The target was a DUF1934 domain-containing protein from Neisseria.

Target sequence: MIYSAKLKKMDERIEEFAYFSIENNNLYCFLNCCPMAIEVNKVYNVELDYFIIDEFILEEVNTDESVIIPFERIGNSTQYKITGRLDGNTFTAGNICFEDDALQLEYSYLDGRLITLTVWRLNISVISESV

Starting minibinder sequence: MKTFEEYLRKIFEKFKKFYPNIEEEFVDDLIALVLDGNPNSEEKVEELMNKYGVTEDEFEFGADLVMIYVEPLFEIRRRRR

All structures and binding outcomes here are predictions about the interface, with no experiment behind them.

The first variant combined K14E in helix 1 with M67Q and V70S in helix 4, and computed binding fell sharply. No reliable bound arrangement emerged. In the starting binder, Lys14 formed a salt bridge with target Glu16, Met67 lay against target Thr78 and Trp120, and Val70 met target Phe51, Ile53 and Trp120. Reversing a charge and making two nonpolar side chains polar could each have hurt, but their effects could not be separated.

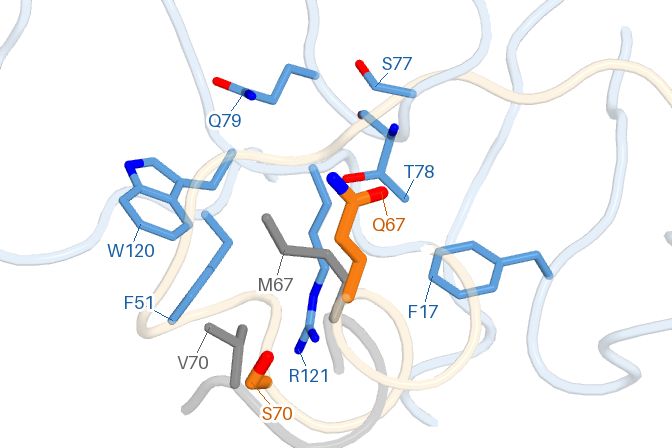
M67Q and V70S overlaid on the earlier pose near target Phe51, Thr78 and Trp120, with old side chains gray, new ones orange and target residues blue. Here and below, any dashes link polar atoms that lie close in one sampled model; only those that persist from model to model count as bonds in the text.

The swap I68V, in helix 4, raised computed binding. Binder Ile68 had touched target Ile14 and Glu16, whereas the shorter valine touched Glu16 and Phe17, suggesting a better fit beside the aromatic ring. Binder Asp64 also gained contact with target Thr78, while binder Leu65 eased away from target Ile14. This variant became the working design.

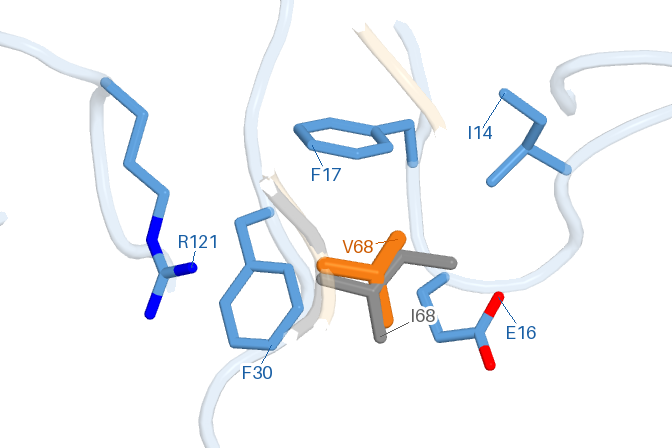
I68V beside target Ile14, Glu16 and Phe17.

With D64I in helix 4, computed binding went down steeply. Binder Asp64 had rested on target Thr78, and isoleucine reached Ile14 and Ser77 as well. Other contacts formed with target Trp120 and Glu16, but binder Lys14 lost its salt bridge to Glu16, and the backbone hydrogen bond from binder Met67 moved from target Arg121 to Trp120. In this background, the rearrangement may have cost more than the added packing gained. The working design kept Asp64.

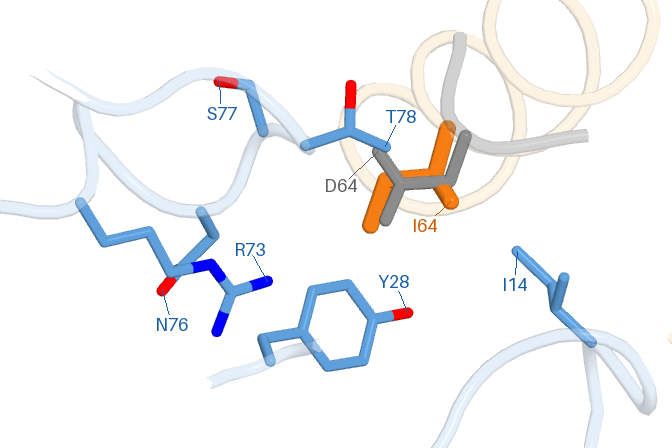
D64I near target Ile14, Ser77 and Thr78.

The next variant carried D64E, M67K and V68A, all in helix 4. Computed binding dropped far below the working design, and the binder could not be placed with confidence. Lysine plausibly put a positive charge where methionine had packed against target Trp120 and the positive Arg121, while alanine offered less surface to target Phe17. No single swap could be blamed, and none was kept.

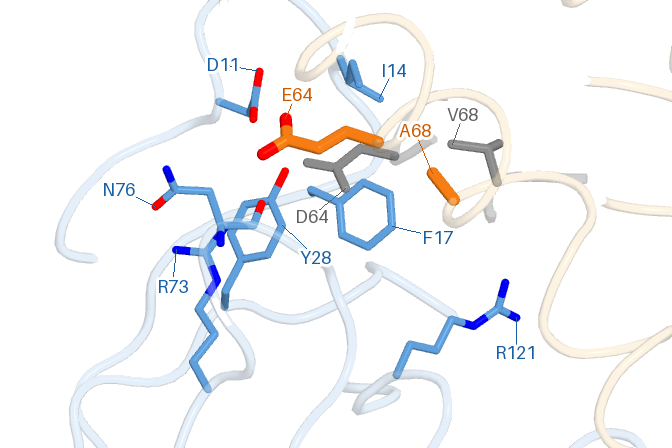
D64E and V68A overlaid on the earlier pose near target Ile14, Phe17 and Arg73.

Combining F61W, L65F and F74S in helix 4 also sent computed binding far down, leaving no dependable model of the complex. Binder Phe61 had covered target Arg13 and Ile14, binder Leu65 had grazed Ile14, and binder Phe74 had met target Ile53 and Asp54. The larger rings may have crowded the first patch, or serine may have left the second uncovered. The set was dropped.

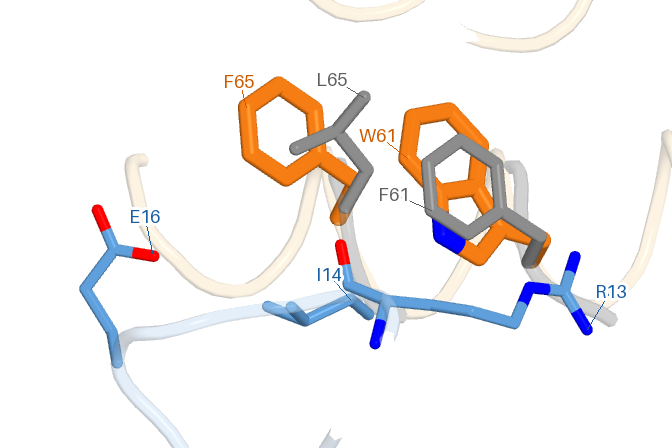
F61W and L65F beside target Arg13, Ile14 and Glu16.

K14R, in helix 1, brought computed binding up and joined the working design. Arginine preserved the salt bridge that lysine had made with target Glu16, and its broad guanidinium group may have met the carboxylate at a better angle. A contact also appeared between binder Asn38 and target Ile57.

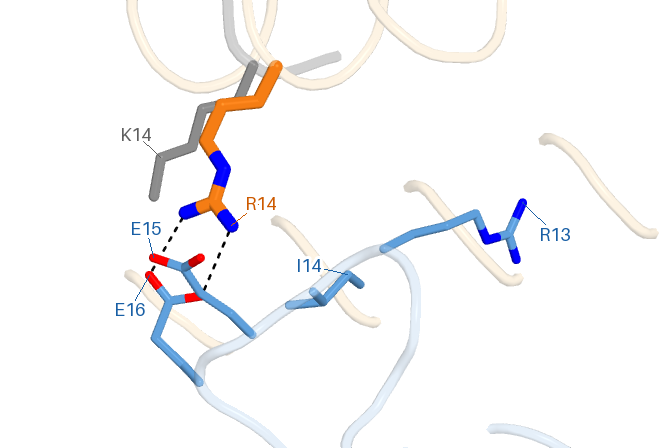
K14R beside the target loop from Arg13 to Glu16.

F4Y in helix 1 came with D64I and F74L in helix 4, and computed binding went up. Binder position 4 made no lasting target contact before or after. Ile64 gave up aspartate's hydrogen bond to the target Thr78 backbone and packed against target Ile14, Phe17 and Thr78. Leu74 lay on target Phe51 and Ile53, a more hydrophobic pair than the Ile53 and Asp54 that phenylalanine had touched. Binder Asn40 gained a hydrogen bond to target Gln79, and the Asn38 contact disappeared.

All three swaps were carried forward. Since D64I alone had sharply lowered computed binding, its value seemed to depend on the rest of the binder, which now included Tyr4, Arg14 and Leu74.

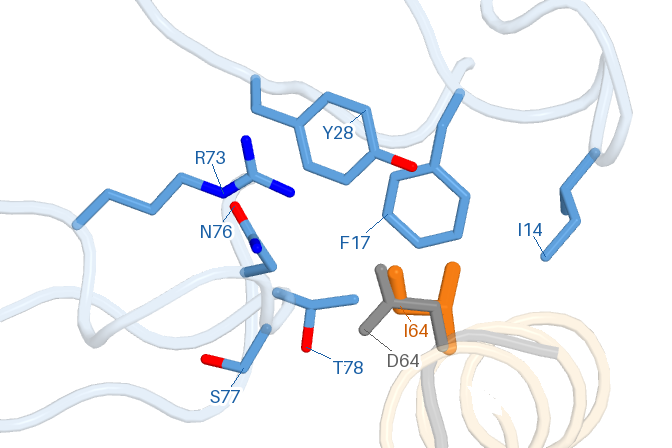
D64I among target Ile14, Phe17 and Thr78.

The loop swap G37L left computed binding about level and was not adopted. Like glycine, leucine only brushed target Trp120. Binder Pro39 picked up contacts with target Ile57, Gln79 and Trp120, while the hydrogen bond from binder Asn40 was lost.

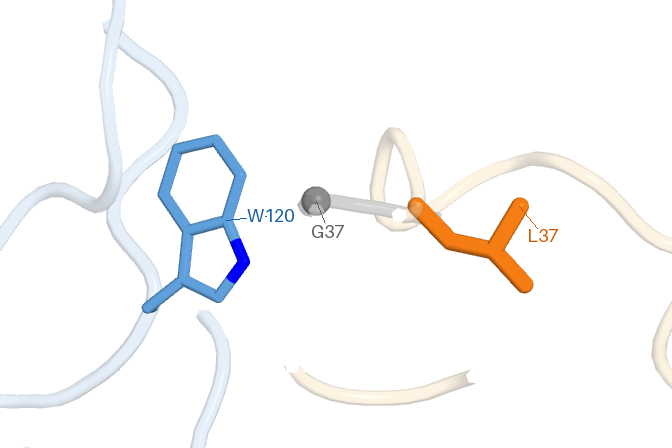
G37L near target Trp120.

After N40A, in the same loop, computed binding held steady. Alanine could not make asparagine's hydrogen bond to target Gln79, though binder Glu60 now touched target Asn76 and binder Ile64 reached target Tyr28. The bond was apparently dispensable or offset by these contacts. Asn40 stayed in the working design.

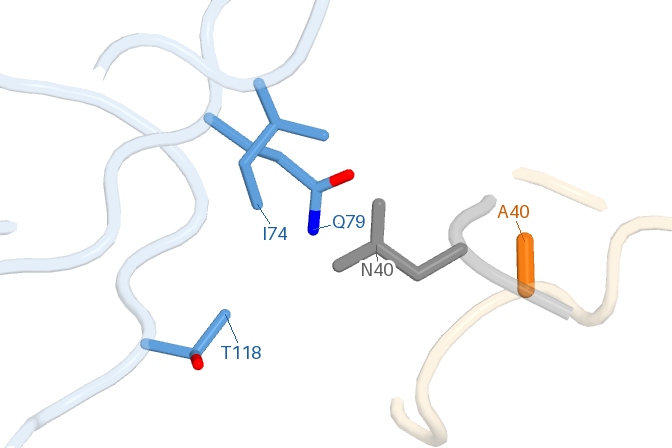
N40A near target Ile74, Gln79 and Thr118.

V70I, in helix 4, made little difference to computed binding and was set aside. Both side chains sat against target Phe51 and Ile53, so the patch seemed to accept an extra carbon without rewarding it. Binder Pro39 gained contact with target Trp120.

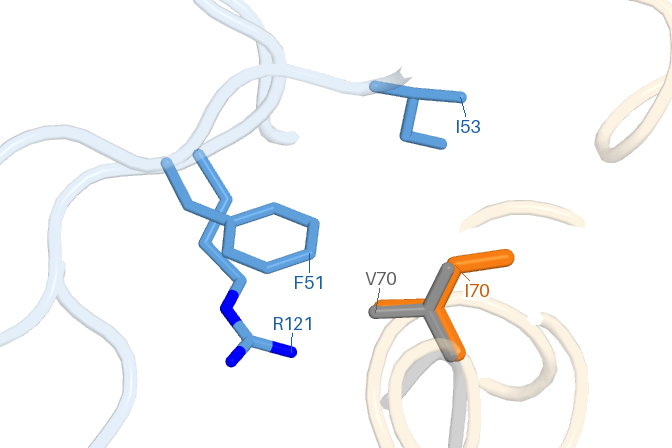
V70I beside target Phe51, Ile53 and Arg121.

With the loop swap E23T, computed binding was essentially unchanged. Neither side chain had a stable contact with the target, which probably explained the indifference, although binder Ile64 again reached target Tyr28. The swap was not kept.

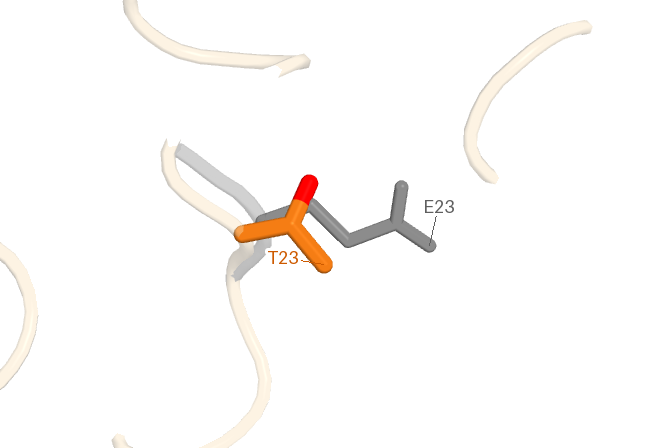
E23T, with no target residue close enough to draw.

Another variant joined A32N in helix 2, G37K in a loop and D57E in helix 4. Computed binding stayed about the same, and the working design stood. Binder position 32 remained off the interface, Lys37 reached target Asp54, and Glu57 skimmed target Arg13, where aspartate had made no steady contact. Binder Pro39 met target Trp120 and Asn40 lost its hydrogen bond, so these peripheral changes may have been small or have cancelled out.

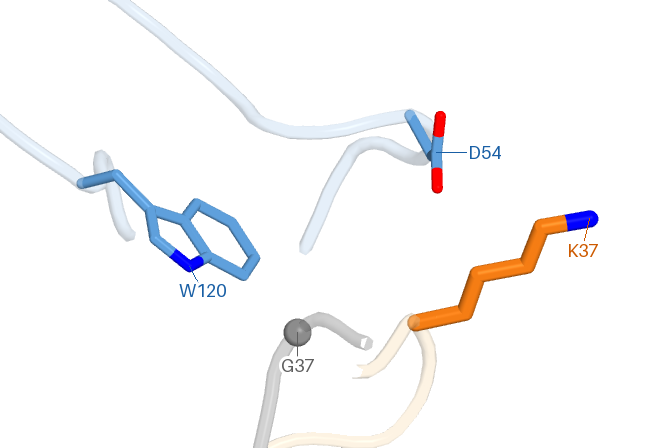
G37K near target Asp54 and Trp120.

F12Y in helix 1, together with G37K and V70I, likewise left computed binding flat. Binder position 12 stayed clear of the target, Lys37 only grazed target Trp120 this time, and Ile70 kept valine's partners, target Phe51 and Ile53. Binder Met67 gained a contact with Phe51 to no evident benefit, and none of the swaps was retained.

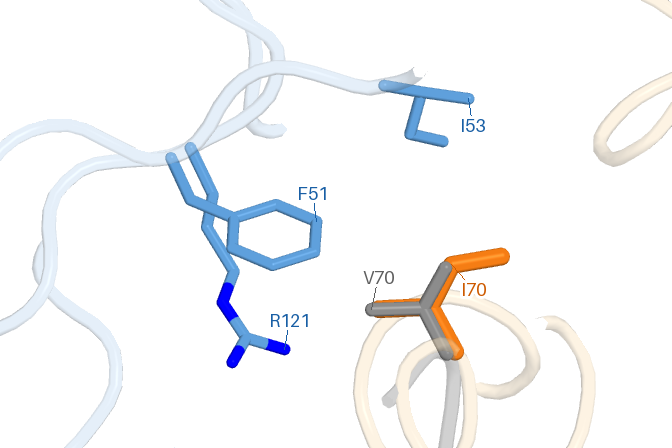
V70I next to target Phe51, Ile53 and Arg121.

When F18K in helix 1 was combined with L74E and I76F in helix 4, computed binding went down. Binder Glu74 still touched target Ile53 but lost Phe51 and brought a negative charge close to target Asp54. Binder Lys18 lay against target Arg13 as phenylalanine had, now pairing two positive side chains, and binder Tyr19 lost its hydrogen bond to that arginine. Binder position 76 stayed out of contact. Repulsion and lost packing were likely contributors, though neither was isolated, and the variant was discarded.

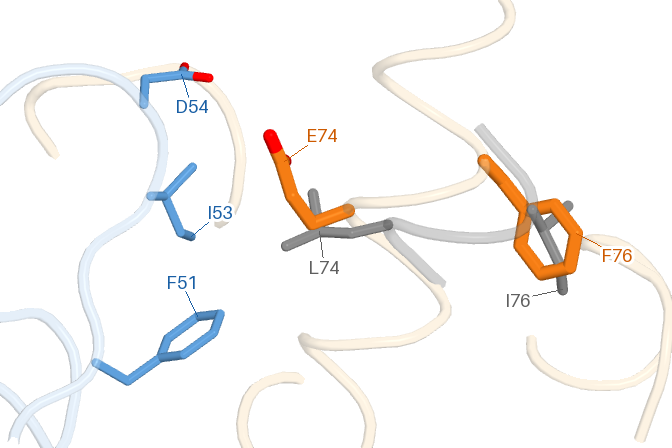
L74E and I76F with target Phe51, Ile53 and Asp54.

I64W, in helix 4, cut computed binding heavily. Isoleucine had fitted against target Ile14, Phe17 and Thr78. Tryptophan kept Ile14 but traded the others for target Asn76 and Ser77, with a hydrogen bond to the Asn76 backbone. The indole was probably too bulky for the spot isoleucine had filled, and the working design kept Ile64.

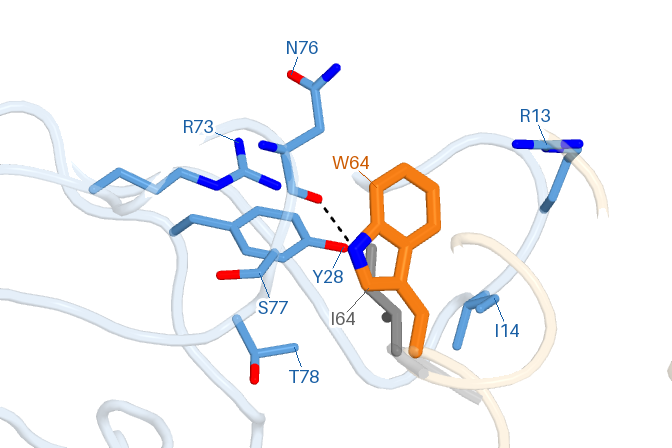
I64W near target Ile14, Asn76, Ser77 and Thr78.

A variant with F18Y in helix 1, Y19F in the following loop and I64L in helix 4 showed no real change in computed binding. Binder Tyr18 still rested on target Arg13, while Phe19 lacked the hydroxyl for a hydrogen bond to it. Binder Leu64 kept target Ile14 but exchanged Phe17 and Thr78 for Tyr28 and Ser77. A salt bridge from binder Asp57 to target Arg13 and a hydrogen bond from binder Glu60 to target Asn76 may have compensated. These swaps were left out.

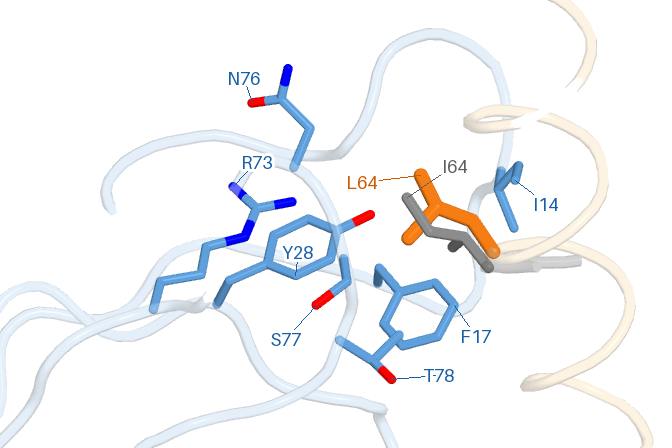
I64L among target Ile14, Phe17, Tyr28 and Ser77.

The best design overall carried F4Y, K14R, D64I, I68V and F74L. Its computed binding was far above that of the start, and its interface was predicted with confidence.

Final sequence: MKTYEEYLRKIFERFKKFYPNIEEEFVDDLIALVLDGNPNSEEKVEELMNKYGVTEDEFEFGAILVMVYVEPLLEIRRRRR

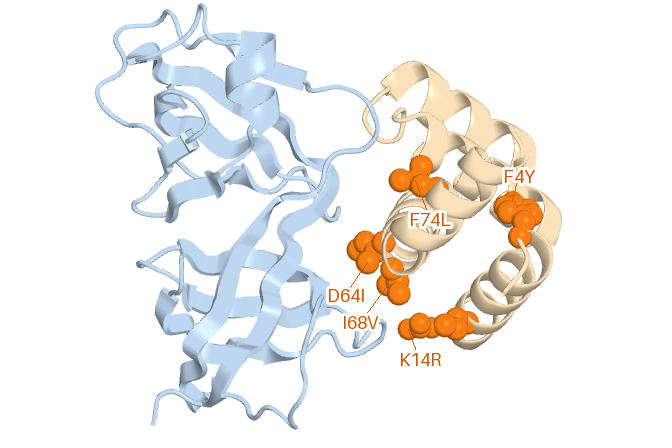
The whole final complex, with the target pale blue, the binder pale orange and side chains that differ from the start as orange spheres.

The predictions favored a largely nonpolar face on binder helix 4, with mostly moderate side chains. Ile64 and Val68 covered the area around target Ile14 and Phe17, Met67 lay on target Thr78, Trp120 and Arg121, and Val70 and Leu74 shared target Phe51 and Ile53. Isoleucine was tolerated at binder position 70, while its success at position 64 depended on the surrounding sequence.

Around that face, the models preferred arginine at binder position 14, opposite target Glu16. The best design also held target Arg13 with binder Phe18, Tyr19 and Phe61, and formed salt bridges from binder Glu71 to target Arg121 and from binder Arg77 to target Asp54, though those two were never varied. The predictions argued against tryptophan at binder position 64 and, from combined swaps only, against polar replacements at 67, 70 and 74 or like charges facing target Arg13, Glu16, Asp54 and Arg121. Swaps at binder loop positions 23, 37 and 40 offered no computed gain.